Q: The target is a ribosomal-protein-alanine N-acetyltransferase from Micrococcales: MFESRQLSESVSMRVLRPSDAAALATAYVRNRAYLSPWEPVRPEEYYTEAWQAADISNRLVAHEAKEGYPFALFAGDMLVGRFNLAGIVRGPFQSAGLGYWVDSKYAGRGVATAAVQAIVEIARDELGLHRIEASTLLHNGGSQRVLLKSGFRQIGMAPRYLQIAGKWQDHNLYQIVLHD

The starting design is a 73-residue minibinder: MTKDEILYEKLRVIFKKFFPEKGDTYLAVFFKVYKAMKKRGRSDEAIAKALRSTSDDVTDEFVREAMEAIRAA

Where do they meet?

A: Binder helix 2 lies along the target helix that carries Glu49 through Ala65. The end of binder helix 3 and the following loop meet target Arg17, Pro18 and Ser19. All structures and outcomes here come from computation, not from measurement. Each step modifies the incumbent, the best design so far, and is kept only if it ranks better.

Q: What does Ser53Glu do in binder helix 3?

A: The ranking is about level. Serine only grazes target Arg17 and Pro18, while glutamate rests against target Met1. Binder Arg42 also gains a hydrogen bond to the backbone of target Glu64, with no evident benefit.

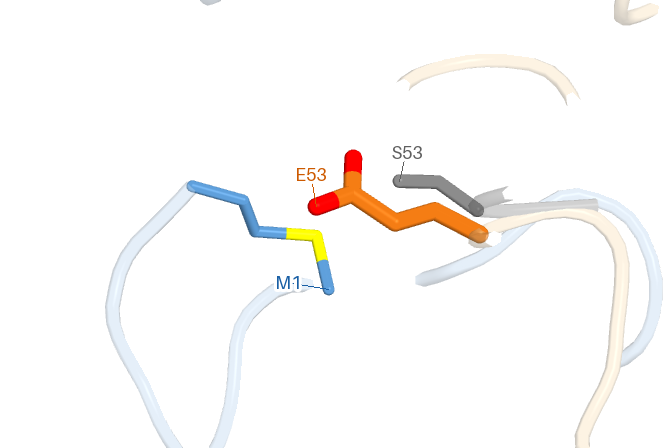
Ser53Glu beside target Met1, with the old side chain gray, the new one orange and the target blue. The close-ups each come from a single predicted structure, whose polar contacts are dashed; the description keeps to bonds found in a majority of the models.

Q: And Arg40Gln with Asp56Trp?

A: Predicted affinity falls sharply. Binder Arg40 in helix 2 and Asp56 in the loop form salt bridges with target Glu64 and Arg17, respectively. Both charges disappear, but the variant cannot be placed reliably, and neither replacement can be singled out.

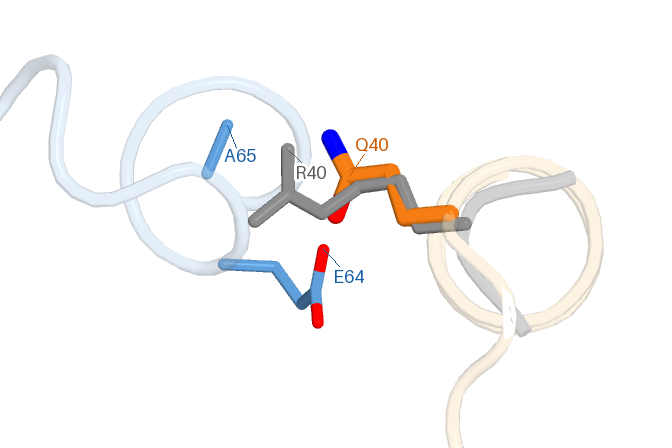
Arg40Gln overlaid on the earlier pose, with target Glu64 and Ala65.

Q: What about Ser53Arg with Asp56Pro?

A: The pair roughly ties with the incumbent. Arginine skims target Arg17, Pro18 and His63, proline gives up the Arg17 salt bridge, and binder Thr54 picks up contact with target Pro18. That bridge seems dispensable, at least in this combination.

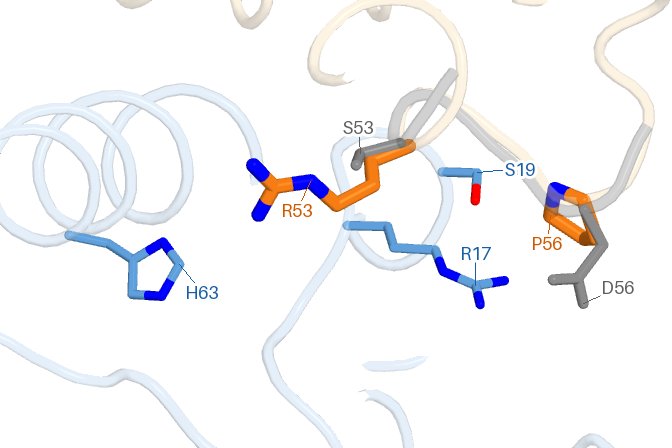
Ser53Arg and Asp56Pro near target Arg17, Ser19 and His63.

Q: How do Tyr26Arg and Lys49Ala fare?

A: They come out far behind in the prediction. Binder Tyr26, in helix 2, lies against target Pro18 and Ser19, whereas binder Lys49 hardly reaches target Met1. Losing the aromatic ring is a plausible cause, though the replacements come together and the new pose is uncertain.

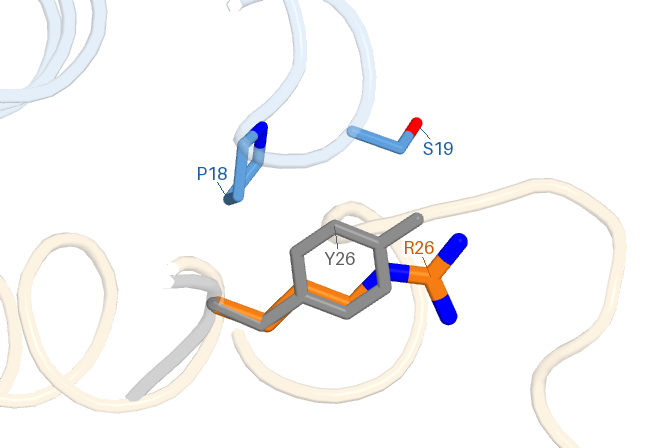
Tyr26Arg overlaid on the earlier pose, with target Pro18 and Ser19.

Q: What happens with Thr54Ile?

A: It ranks better and becomes the incumbent. At the end of binder helix 3, both residues hydrogen-bond with target Ser19, including a bond between the two backbones. Isoleucine adds packing against target Pro18, whose nonpolar ring probably suits the extra hydrocarbon.

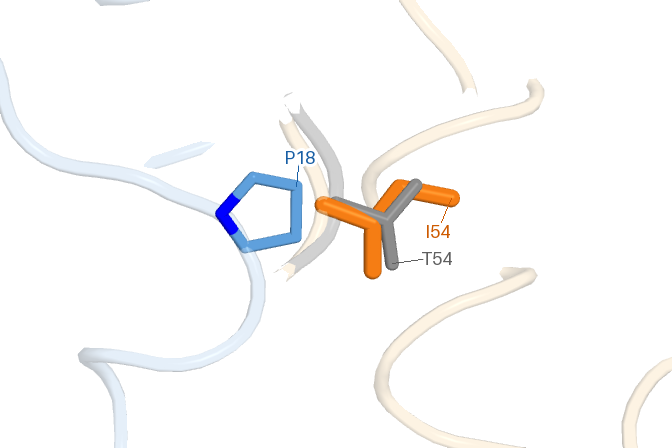
Thr54Ile beside target Pro18.

Q: And Ala48Val with Ile54Tyr?

A: This step is predicted to bind far worse. Binder Ala48 makes no lasting target contact, while Ile54 sits against target Pro18 and Ser19. Tyrosine may be too bulky there, or valine may disturb helix 3; no dependable pose emerges to settle it.

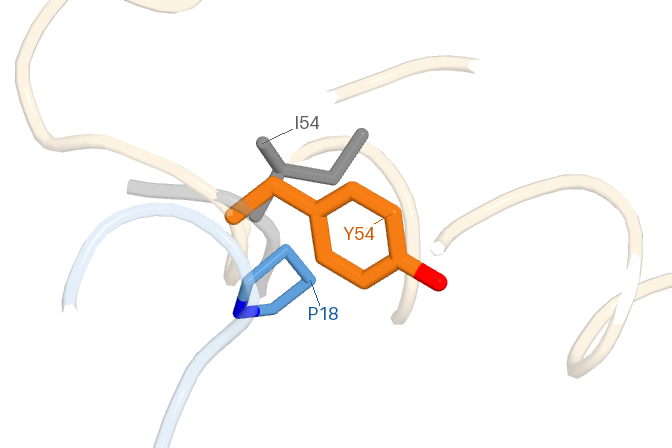
Ile54Tyr beside target Pro18.

Q: What of Met37Asn with Ser55Tyr?

A: They rank far worse. Binder Met37 in helix 2 leans on target Glu64, and binder Ser55 in the loop brushes target Arg17 and Ser19. Shorter, polar asparagine could lose that packing and tyrosine could crowd the loop, but the variant's placement is unresolved.

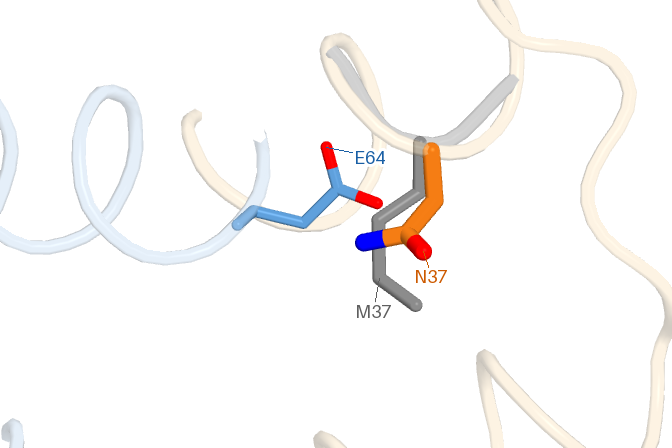
Met37Asn overlaid on the earlier pose, with target Glu64.

Q: How about Ala36Arg with Ile54Ser?

A: Predicted affinity falls a long way. Arginine retains alanine's contact with target Val61, and serine still touches target Pro18, but its backbone-to-backbone bond with target Ser19 is gone. Target Glu49 also trades its salt bridge with binder Lys22 for contacts with binder Thr25. Either replacement could be responsible.

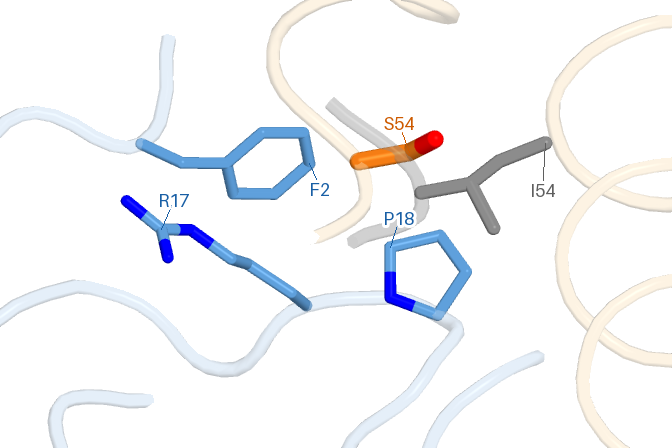
Ile54Ser with target Phe2, Arg17 and Pro18.

Q: What do Thr25Ile and Ser53Glu do together?

A: They come out ahead in the prediction, and both carry forward. In binder helix 2, threonine scarcely reaches target Glu49 and Ala53, while isoleucine packs against Glu49, presumably along its nonpolar stem. Binder Glu53, like the serine, only grazes target Arg17 and Pro18. Since Ser53Glu alone is neutral in the starting design, Ile25 is the likelier contributor.

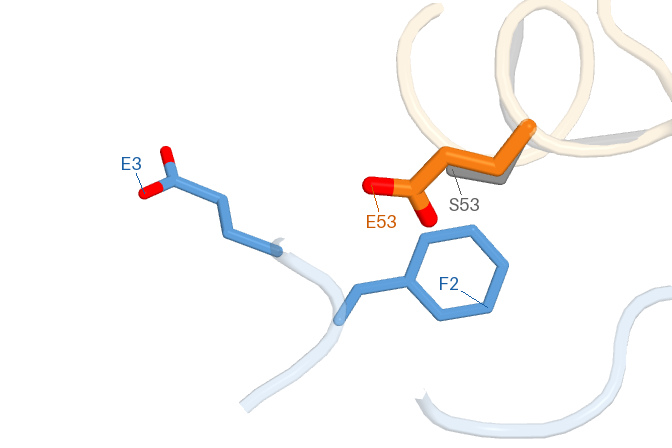
Ser53Glu with target Phe2 and Glu3.

Q: And Lys22Ala with Val33Glu?

A: The variant ranks far worse. Binder Lys22, in a loop, pairs with target Glu49, and binder Val33 in helix 2 meets target Leu60. The step removes one partner of a salt bridge and puts charge at a hydrophobic contact. Either might hurt, and no trustworthy pose results.

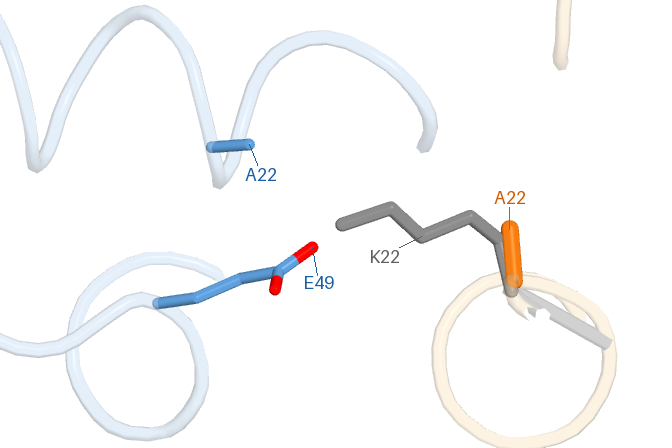
Lys22Ala overlaid on the earlier pose, with target Ala22 and Glu49.

Q: What about Arg40Val with Ile54Thr?

A: That pair is predicted to bind much worse. Valine loses arginine's contact with target Ala65, and threonine keeps the bonds to target Ser19 but loses the Pro18 packing. Binder Arg42 also loses its hydrogen bond to the backbone of target Glu64. Two parts of the interface thin at once, so the blame cannot be divided from this step.

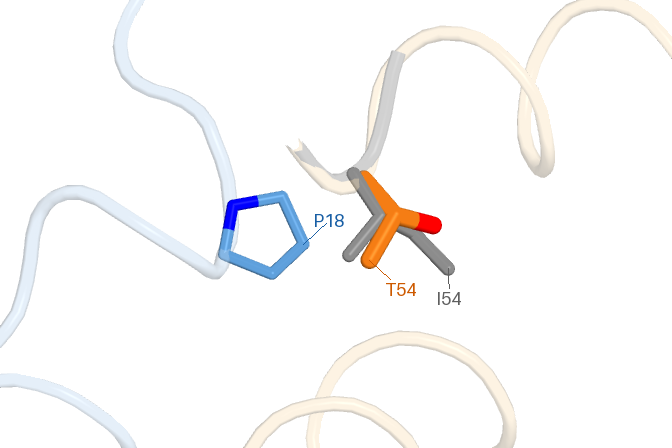
Ile54Thr beside target Pro18.

Q: How does Val33Lys do alone?

A: It comes out far behind in the prediction. Valine sits against target Leu60, whereas lysine only skims Leu60, Val61 and Glu64. Despite new contacts elsewhere, binder Lys32 and Ala36 lose their packing with target Ser57 and Val61, respectively. This spot appears to need a compact nonpolar side chain, which also fits the step containing Val33Glu.

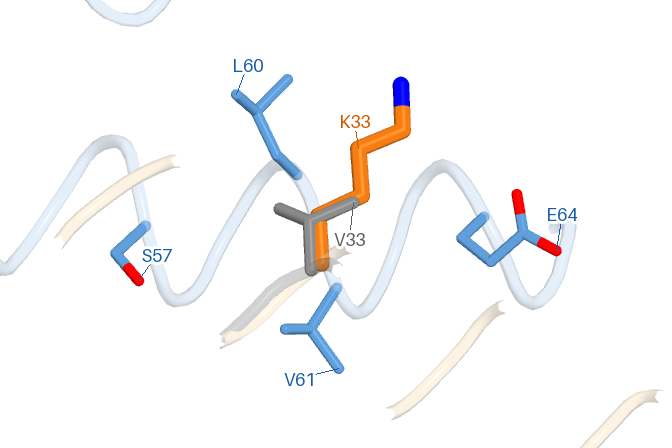
Val33Lys among target Ser57, Leu60, Val61 and Glu64.

Q: And Ala28Met with Ala50Phe?

A: Predicted affinity rises, making this the incumbent. Neither alanine has a stable target contact. Methionine reaches from binder helix 2 to target Ala53, and phenylalanine from helix 3 to target Phe2 and Pro18. Binder Glu53 also gains a salt bridge with target Arg17. The larger hydrophobic side chains probably fill unused space, though their separate contributions are unknown.

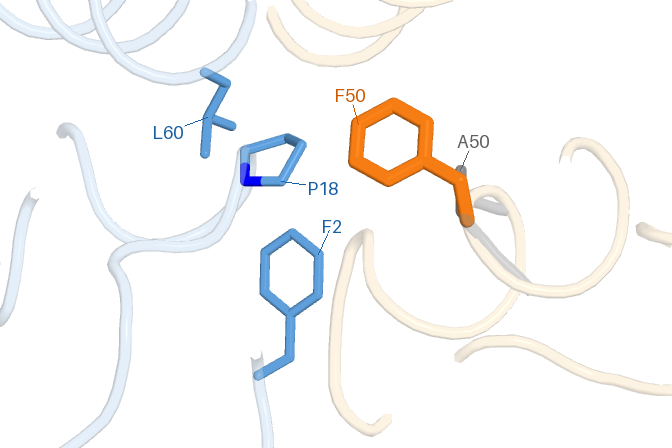
Ala50Phe with target Phe2, Pro18 and Leu60.

Q: What happens with Val29Phe and Ala36Tyr?

A: They rank much worse. On binder helix 2, Val29 already fits against target Pro18, Ala53 and Ser57, and Ala36 against target Val61. Aromatic rings at these occupied spots may push the helices apart, although there is no reliable pose to confirm it.

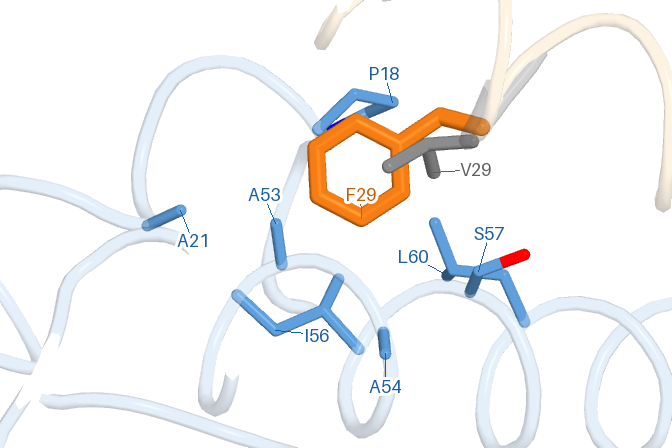
Val29Phe among target residues including Pro18, Ala53, Ser57 and Leu60.

Q: What does Ile54Arg do?

A: Predicted affinity falls steeply. Arginine still contacts target Pro18 but, like serine, loses the backbone-to-backbone bond with target Ser19. Binder Tyr26 also loses its packing with target Pro18, and binder Phe50 with target Phe2. Touching Pro18 is evidently not enough; a compact, beta-branched side chain may hold this backbone in place better.

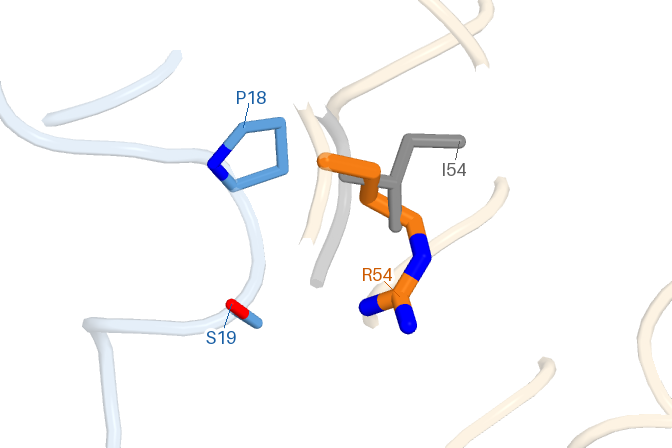
Ile54Arg with target Pro18 and Ser19.

Q: And Ile54Thr by itself?

A: The ranking hardly moves, so Ile54 stays. Threonine, also beta-branched, preserves the bonds to target Ser19, though both it and binder Phe50 lack packing with target Pro18. Isoleucine's earlier advantage thus seems to depend on its surroundings. This also casts suspicion on Arg40Val in the earlier pair, although that step has a different background.

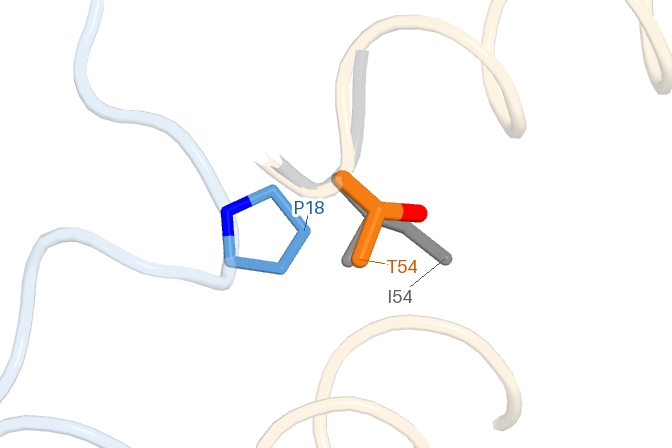
Ile54Thr next to target Pro18.

Q: How do Val29Lys and Glu53Tyr fare?

A: They are predicted to bind far worse. Lysine brings charge to valine's snug spot by target Pro18, Ala53 and Ser57. Tyrosine replaces a glutamate that touches target Phe2 and pairs with target Arg17. Both are plausible costs, but the variant's contacts cannot be assigned with confidence.

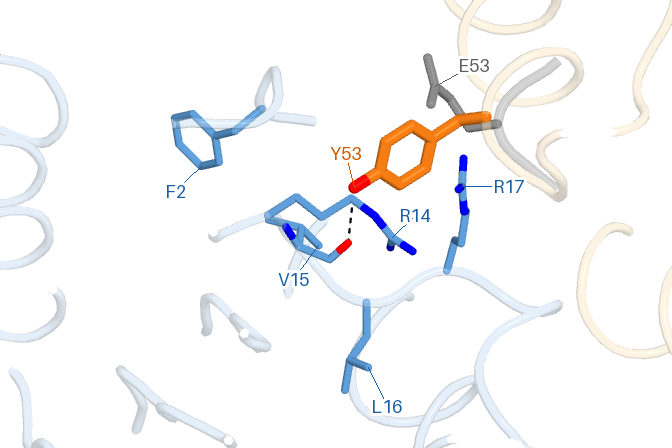
Glu53Tyr with target Phe2 and Arg14 through Arg17.

Q: What about Tyr26Asn with Val29Met?

A: This step comes out far behind in the prediction. Methionine keeps valine's target partners, but asparagine loses tyrosine's hold on target Pro18 and Ser19. Binder Ile25, Arg40 and Phe50 each lose a packing contact too. The missing ring is the more visible loss, though methionine's length could also shift the interface.

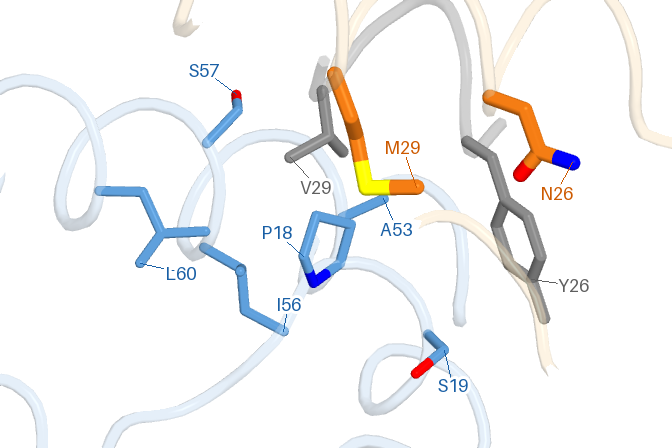
Tyr26Asn and Val29Met with target residues including Pro18, Ser19, Ala53 and Ser57.

Q: Which design is best overall?

A: The one carrying Thr25Ile, Ala28Met, Ala50Phe, Ser53Glu and Thr54Ile: MTKDEILYEKLRVIFKKFFPEKGDIYLMVFFKVYKAMKKRGRSDEAIAKFLREISDDVTDEFVREAMEAIRAA

It ranks far better than the start, and its interface is predicted with confidence.

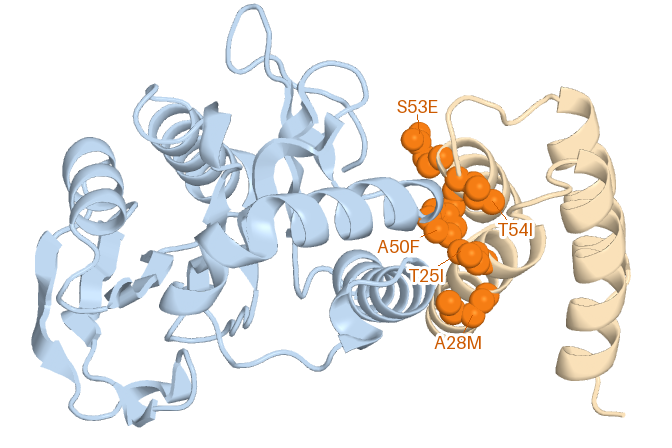
The final complex, with the target pale blue, the binder pale orange and side chains that differ from the start as orange spheres.

Q: What does this target want from a binder?

A: The predictions favor compact nonpolar side chains at binder positions 29, 33 and 36, facing target Pro18, Ser57, Leu60 and Val61. Around target Pro18, they favor the binder's aromatic Tyr26 and Phe50, with isoleucine or threonine at 54 preserving the backbone bond to target Ser19. Binder Ile25 and Met28 extend the packing along the target helix, although they, like Phe50, arrive in paired steps.

At the edges, the favored design has complementary charges: binder Lys22 for target Glu49, binder Arg40 and Arg42 for target Glu64, and binder Glu53 and the seemingly optional Asp56 for target Arg17.

The predictions argue most directly against lysine at binder position 33 and arginine at 54. Paired steps also caution against charge or aromatic bulk at 29 and 36, and against giving up Tyr26 or Arg40. Added hydrophobic bulk fares best where a small residue faces the target but falls short of it.